# Shaping a minibinder against a fungal EthD domain

The target was an EthD domain-containing protein from Agaricomycetes, a class of fungi. The binding site was a largely helical surface, where leucines and phenylalanines lay among acidic residues and lysines.

Here is the target sequence: MTIRTVALLKRRPDITHEQFIERWGQNHAKIFTSLDVTKRNIIRYSQLHVNLQHSKTLNQAGLQVASFDGMVEMEVENLDDFLAIFTDEEFLKIGSPDEDNFLDKTSVQVIVGEAFVKFDRARDV

And here is the starting design, a helical minibinder of 74 residues: GISEEELKKIVAVAKRIIKQGSQLSAQFAVALLERKYAKAGGSDKKLKKLIELMRRFAEDKDEDVIEEIEEIVN

This is the structural model for those sequences.
Amino acid sequence: MTIRTVALLKRRPDITHEQFIERWGQNHAKIFTSLDVTKRNIIRYSQLHVNLQHSKTLNQAGLQVASFDGMVEMEVENLDDFLAIFTDEEFLKIGSPDEDNFLDKTSVQVIVGEAFVKFDRARDV
Amino acid sequence: GISEEELKKIVAVAKRIIKQGSQLSAQFAVALLERKYAKAGGSDKKLKKLIELMRRFAEDKDEDVIEEIEEIVN
Repeated sequence: MTIRTVALLKRRPDITHEQFIERWGQNHAKIFTSLDVTKRNIIRYSQLHVNLQHSKTLNQAGLQVASFDGMVEMEVENLDDFLAIFTDEEFLKIGSPDEDNFLDKTSVQVIVGEAFVKFDRARDV
Repeated sequence: GISEEELKKIVAVAKRIIKQGSQLSAQFAVALLERKYAKAGGSDKKLKKLIELMRRFAEDKDEDVIEEIEEIVN
């Protein structure tokens, strides 16, 4: 059973959400997926880019919408493989410094678990 | 316990995290070191000291821990 990690991310207070999405979604994703440790340890890496207008619509309807700019999901074989990414020399050299361009590192919240698909709609079945 | 060679490698990574000033990377390192400490039998005094110092940096950004960390392998 693989491990799924979710990290909830907030932008630096001195940049816009759009700047966060560009820097995280384009620049950082390119850097992070280029690292040998990423290619070795991560089975799947995906980003959820928070949509501000949809978030506003739900908020106005009275739903509690979490105040984040993005969510990153990683699938790994085990917890040690996940933890090793962020202590890896290549990540420390170029990955972690790039985070300073967009991320409020004090705001990061993590969820760790296993994912079970309970329903998956096939369109051609 | 862990070998002296493995401890030296771990210390080198810890020092880079501190010099970079990343409390977030230090939190990940503490988690990894705690797991390694438990797997090594939970009695390695040098590894326990390293974890304590890294936790101090992770919580307080106390960069002065780097000198104490260097003493672990000297």

Every structure I'll describe was predicted by computer, and every outcome was computed from the modelled interface rather than measured. In each round, a script changed the best design so far, which I'll call the incumbent. All changes were to the binder, and any residue numbered 79 or above belongs to the target.

## The face of helix 2 and its neighbours

Round 1 tried R35->V. This arginine, on the binder's second helix, lay against target L79 and formed a salt bridge with D80. The variant was predicted to be a worse binder than the incumbent, so the starting design stayed. Valine only grazed L79, D80 and L83, and it probably lacked both the reach and the charge for this spot.

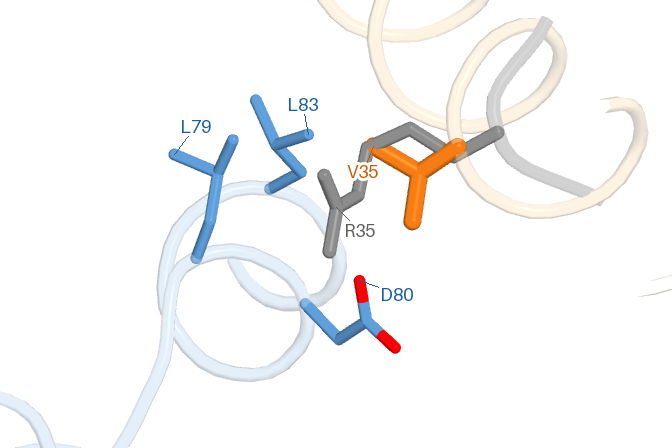
R35->V beside target L79, D80 and L83, with the old side chain in gray, the new one in orange and target residues in blue. In every panel, a dashed line is a polar contact in that particular model; the discussion ignores those that don't recur across predictions.

Round 2 moved one turn back to L32->I, where leucine rested on target D80 and L83. Predicted binding went down sharply. Isoleucine kept only L83. The two side chains are isomers, so I suspect shape: isoleucine branches next to the backbone, which restricts where its bulk can go in a helix.

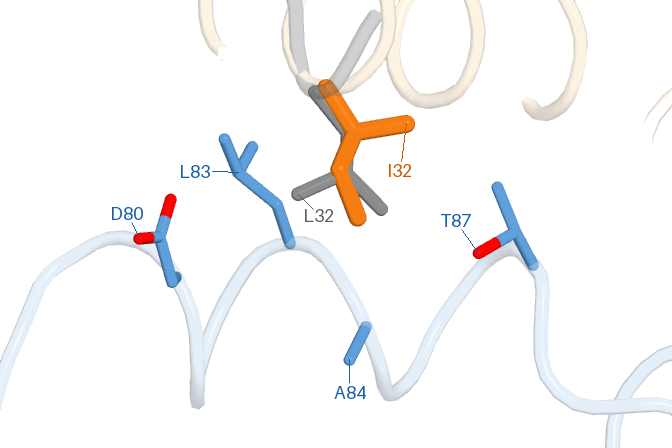
L32->I with target D80, L83, A84 and T87.

Round 3 combined L24->I, A31->T and K39->M, all on helix 2. L24 had touched target K105 and V108, A31 had sat against L83, and K39 had paired with D80. I'd call this combination a heavy loser for predicted binding. The variant could not be placed reliably on the target, which left no contacts to explain the loss.

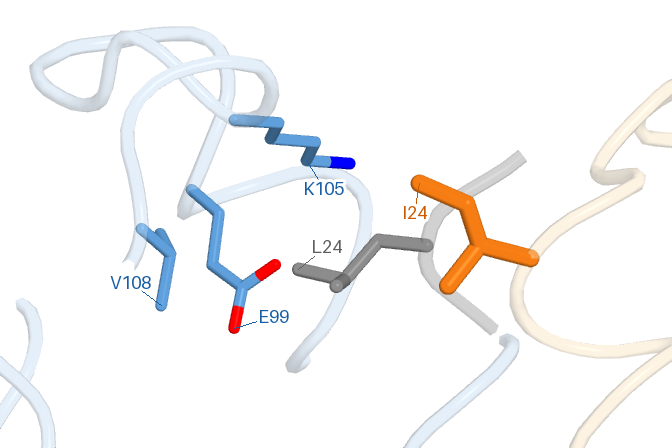
L24->I with target E99, K105 and V108.

Round 4 brought together V13->L, L24->Y and R35->A. V13, on helix 1, had contacted target T87 and E89, while L24 met K105 and V108, and R35 held L79 and D80. In the model, the variant behaved as a severely compromised binder. L13 kept only T87, Y24 kept only K105, and A35 scarcely reached D80. Each position gave something up, so the blame may have been shared.

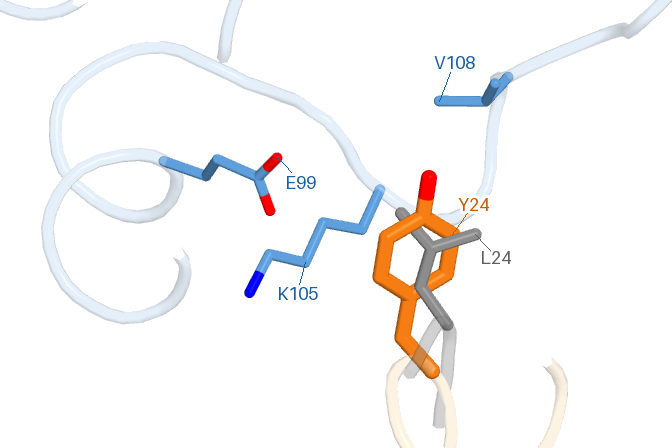
L24->Y with target E99, K105 and V108.

Round 5 tried Q20->I, L24->Y and F28->I. Q20, on helix 1, had touched target L92 and hydrogen-bonded to its backbone. On helix 2, L24 had met K105 and V108, and F28 had nestled among F82, L83 and F86. With these changes, predicted binding weakened greatly. I20 still touched L92 but could not make the hydrogen bond, Y24 moved over to F86, and I28 lost F82. Any of these could have mattered, and the starting design remained the incumbent.

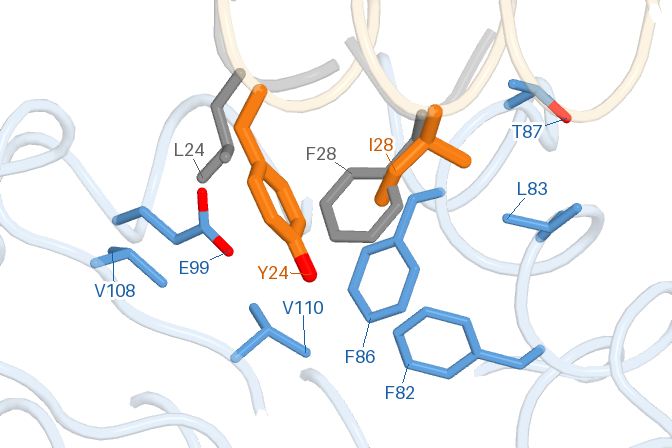
F28->I and L24->Y with target F82, L83, F86, T87, E99, V108 and V110.

## The start of helix 2 and the side of helix 1

Round 6 made the single change S25->D. The serine, early in helix 2, had only brushed target F86, T87, F91, L92 and S96. The variant was predicted to be a better binder than the incumbent, and D25 was carried forward. Aspartate settled against L92 and hydrogen-bonded to S96. Those gains apparently outweighed the cost of putting a negative charge near target E99.

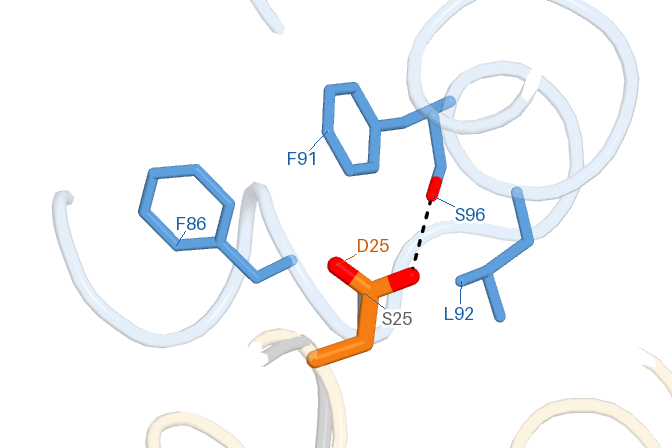
S25->D with target F86, F91, L92 and S96.

Round 7 tested A12->K on helix 1, where alanine had no lasting contact with the target. Computed binding stayed about where it was, and the change was not kept. Lysine found no steady partner either, which was probably why it mattered so little.

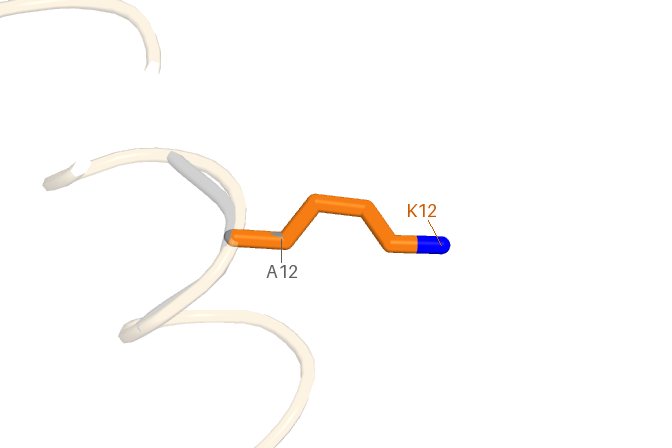
A12->K, with no target residue near enough to be drawn.

## Across both helices, from target L92 to D80

Round 8 combined R16->I, L32->Y and R35->L. In the incumbent, R16 on helix 1 now lay against target L92 and K93, and L32 against L83 and T87, while R35 still held L79 and D80. I'd call this set a loser for predicted binding. I16 touched E89 and L92, and Y32 spread across L83, A84 and T87. L35 contacted L79 and D80 without a salt bridge, a plausible cause that this round could not isolate.

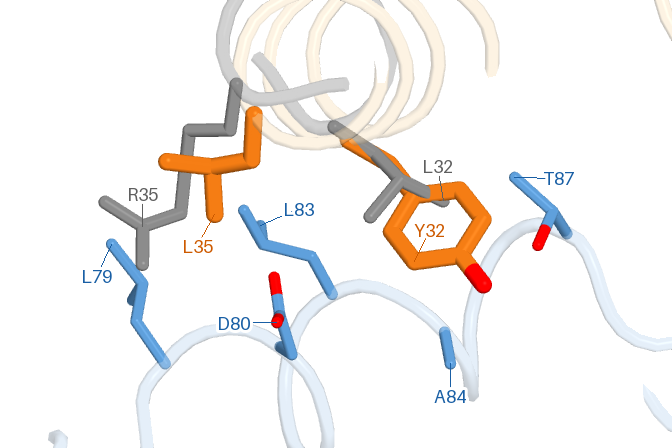
L32->Y and R35->L with target L79, D80, L83, A84 and T87.

Round 9 tried R16->L, S22->I and R35->W. The arginines had the contacts I just described, and S22, in a binder loop, had skimmed target S96 and K105. The variant behaved as a badly compromised binder in the prediction. L16 kept L92 and K93, I22 leaned on K105, and W35 touched L79 and hydrogen-bonded to D80. However, the salt bridge from position 35 was gone and binder L24 had lost V108, which may together have outweighed the new contacts.

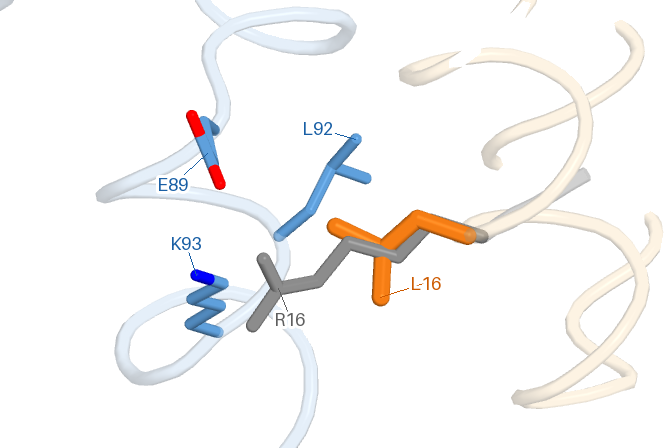
R16->L with target E89, L92 and K93.

Round 10 brought D25->N, R35->V and K49->R. D25 had engaged target L92 and S96 close to E99, R35 had held L79 and D80, and K49 on helix 3 had no regular partner on the target. With these changes, modelled binding weakened. N25 kept L92 and S96 and added a hydrogen bond to the backbone of F86, while R49 stayed out of the interface. V35 again hardly reached the target, and round 1 made it my main suspect.

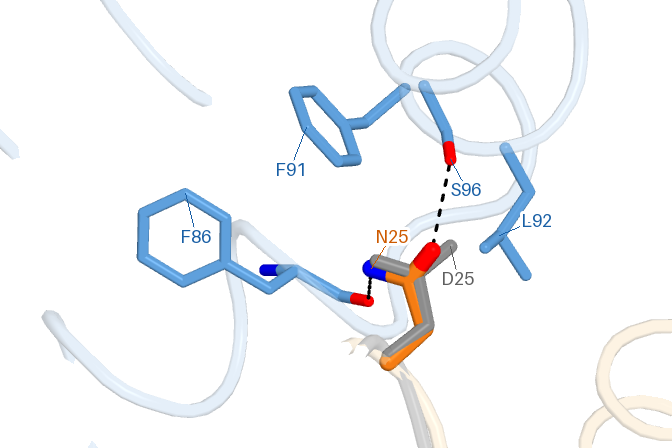
D25->N with target F86, F91, L92 and S96.

Round 11 tested R35->L alone, replacing the arginine that met target L79 and D80. The variant was predicted to be a far worse binder than the incumbent. Leucine touched both residues but could not pair with the aspartate's charge, suggesting that packing alone was insufficient. The same change had cost less in round 8, a hint that its companions there had helped.

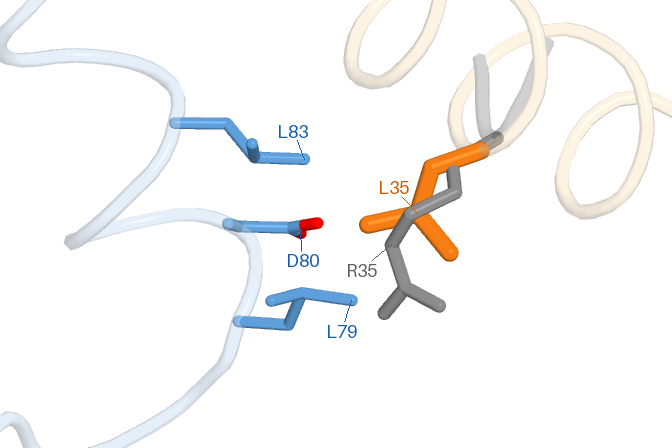
R35->L with target L79, D80 and L83.

Round 12 combined Q20->I, A31->Y and R35->K. Q20 had bonded to the backbone of target L92, A31 had rested on L83, and R35 had held L79 and D80. Predicted binding went down steeply. No trustworthy arrangement of the complex emerged, so contacts could not explain why. Tyrosine may have been too large for alanine's place, and I couldn't tell whether lysine alone would have served at position 35.

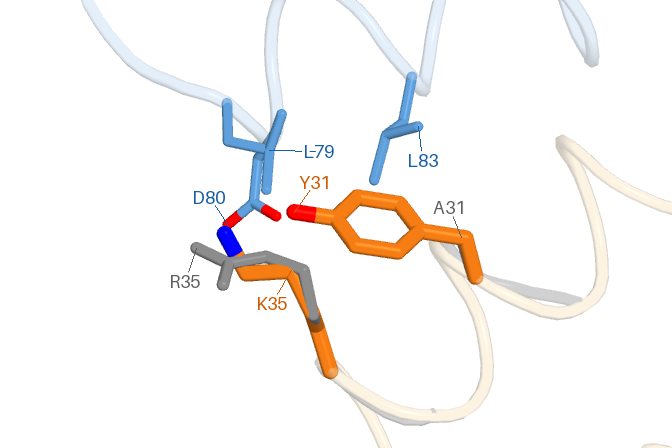
R35->K and A31->Y, laid onto the earlier design's pose, with target L79, D80 and L83.

Round 13 tried R35->H at that same contact with target L79 and D80. I'd call it a loser for predicted binding, by a wide margin. Histidine touched both residues and even hydrogen-bonded to D80. But it is shorter than arginine and mostly uncharged at neutral pH, so its hydrogen bond was probably a poor substitute for the salt bridge.

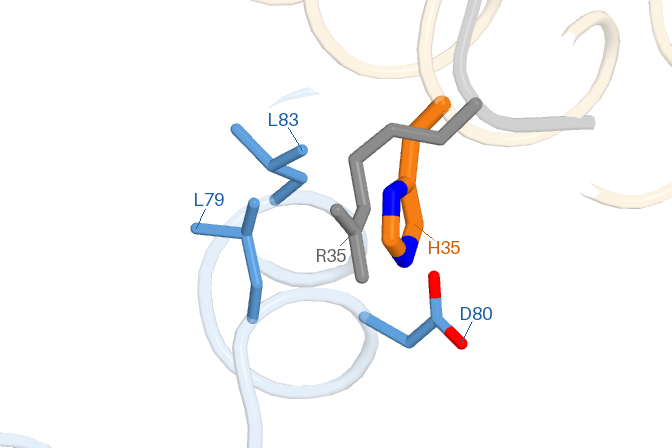
R35->H with target L79, D80 and L83.

## Around the target's D80 and E89

Round 14 made the change K39->R, one turn further along helix 2, where lysine also formed a salt bridge with target D80. In the model, the variant behaved as a binder roughly equivalent to the incumbent, and lysine stayed. Arginine made the same bridge and seemed to add nothing.

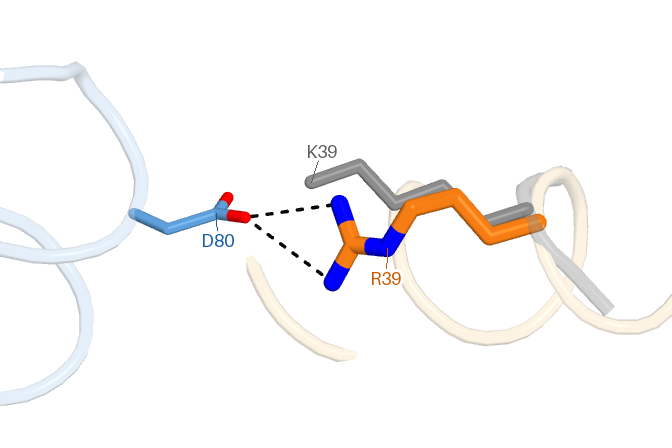
K39->R with target D80.

Round 15 combined A12->K, R16->I and L32->Y. A12 had lacked a steady contact, R16 had lain against target L92 and K93, and L32 against L83 and T87. With these changes, predicted binding improved, and all three joined D25 in the new incumbent.

K12 now formed a salt bridge with target E89, although it sat near the like charge of K93. I16 contacted E89 and K93, Y32 added A84 to leucine's contacts, and binder V13 gained L92. Since A12->K alone had made little difference, replacing R16 may have opened the way for lysine to reach E89. The broader tyrosine ring may also have helped, but I can't credit any one change.

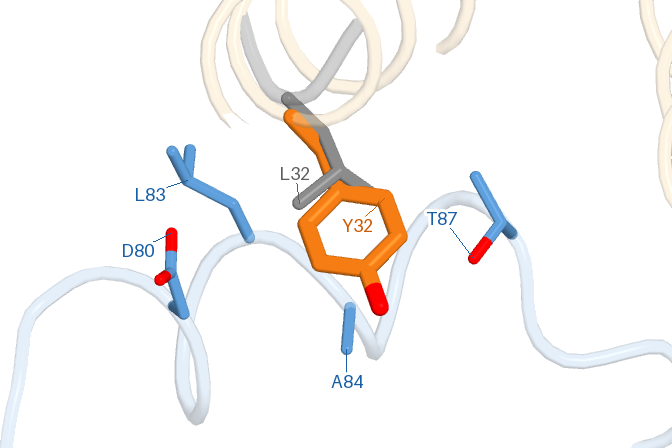
L32->Y with target D80, L83, A84 and T87.

Round 16 tried R35->V on this new incumbent, where arginine still lay on target L79 and paired with D80. The variant was predicted to be the worse binder and was set aside. Valine made only glancing contact with L79, D80 and L83. On helix 1, V13 lost L92, I16 traded K93 for L92, and K12 was no longer close to K93. The missing salt bridge remained the simplest explanation.

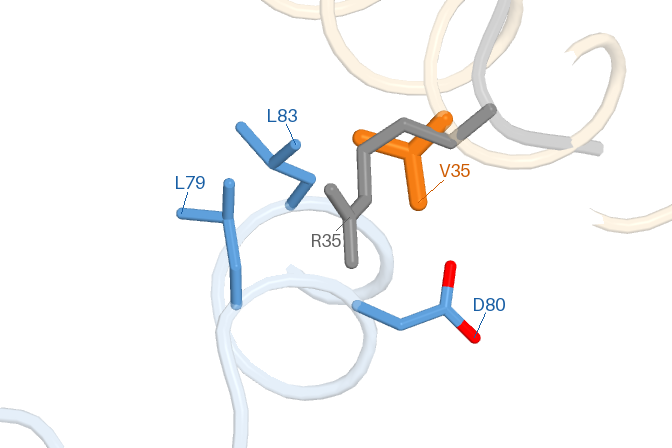
R35->V with target L79, D80 and L83.

Round 17 tested K39->E, reversing the charge of the lysine that paired with target D80. Computed binding stayed essentially put, and the incumbent was retained. The salt bridge gave way to two negative charges near each other, so the contacts did not explain this result. Perhaps position 39 was exposed enough for water to screen either interaction.

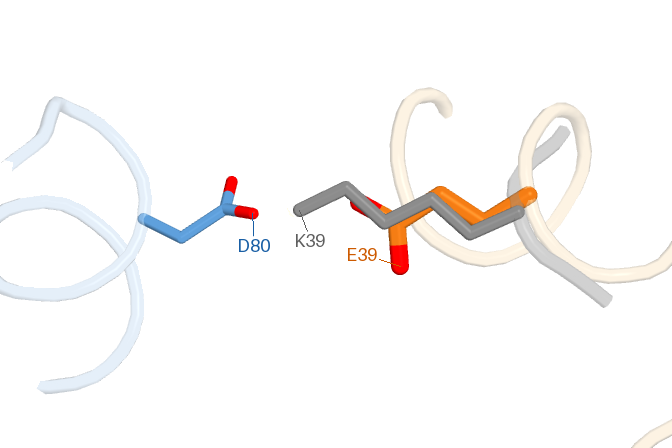
K39->E with target D80.

## The interface as a whole

The best design overall came from round 15 and carried A12->K, R16->I, S25->D and L32->Y. It was predicted to bind far better than the starting design, and its interface was modelled with confidence.

Here is its sequence: GISEEELKKIVKVAKIIIKQGSQLDAQFAVAYLERKYAKAGGSDKKLKKLIELMRRFAEDKDEDVIEEIEEIVN

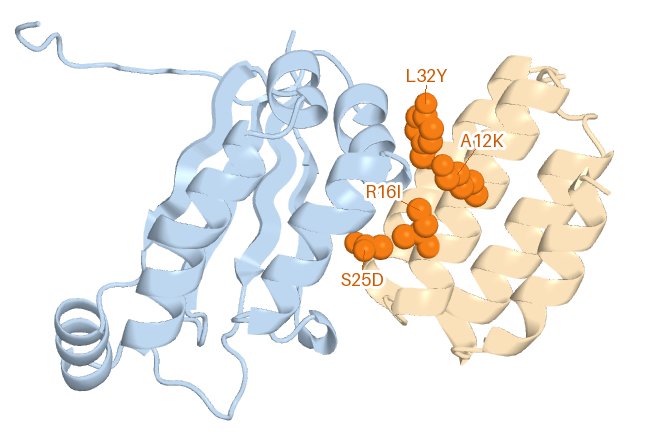
The whole final complex, with the target in pale blue, the binder in pale orange and the side chains that differ from the start as orange spheres.

So what did this target want from a binder? Most clearly, the predictions favored arginine at position 35, long enough to lie along target L79 and charged to pair with D80. Valine, leucine and histidine each did worse there on their own. Position 39 reached the same aspartate yet tolerated either charge, so two salt bridges to one residue need not be equally valuable.

At position 25, the predictions favored aspartate over serine, with a side chain that touched target L92 and hydrogen-bonded to S96. They also favored K12, I16 and Y32 as a group: a positive charge and a hydrophobic neighbour beside target E89, and an aromatic ring across L83, A84 and T87.

The best design also kept V13 against target T87, E89 and L92, Q20 bonded to the backbone of L92, L24 against K105 and V108, F28 among F82, F86 and V110, and the small A31 against L83. These were changed only in combinations, all predicted to do far worse, so keeping them is prudent, though their individual worth was untested. Above all, the predictions favored avoiding isoleucine at position 32 and any trade of the charge at position 35 for packing or a neutral hydrogen bond.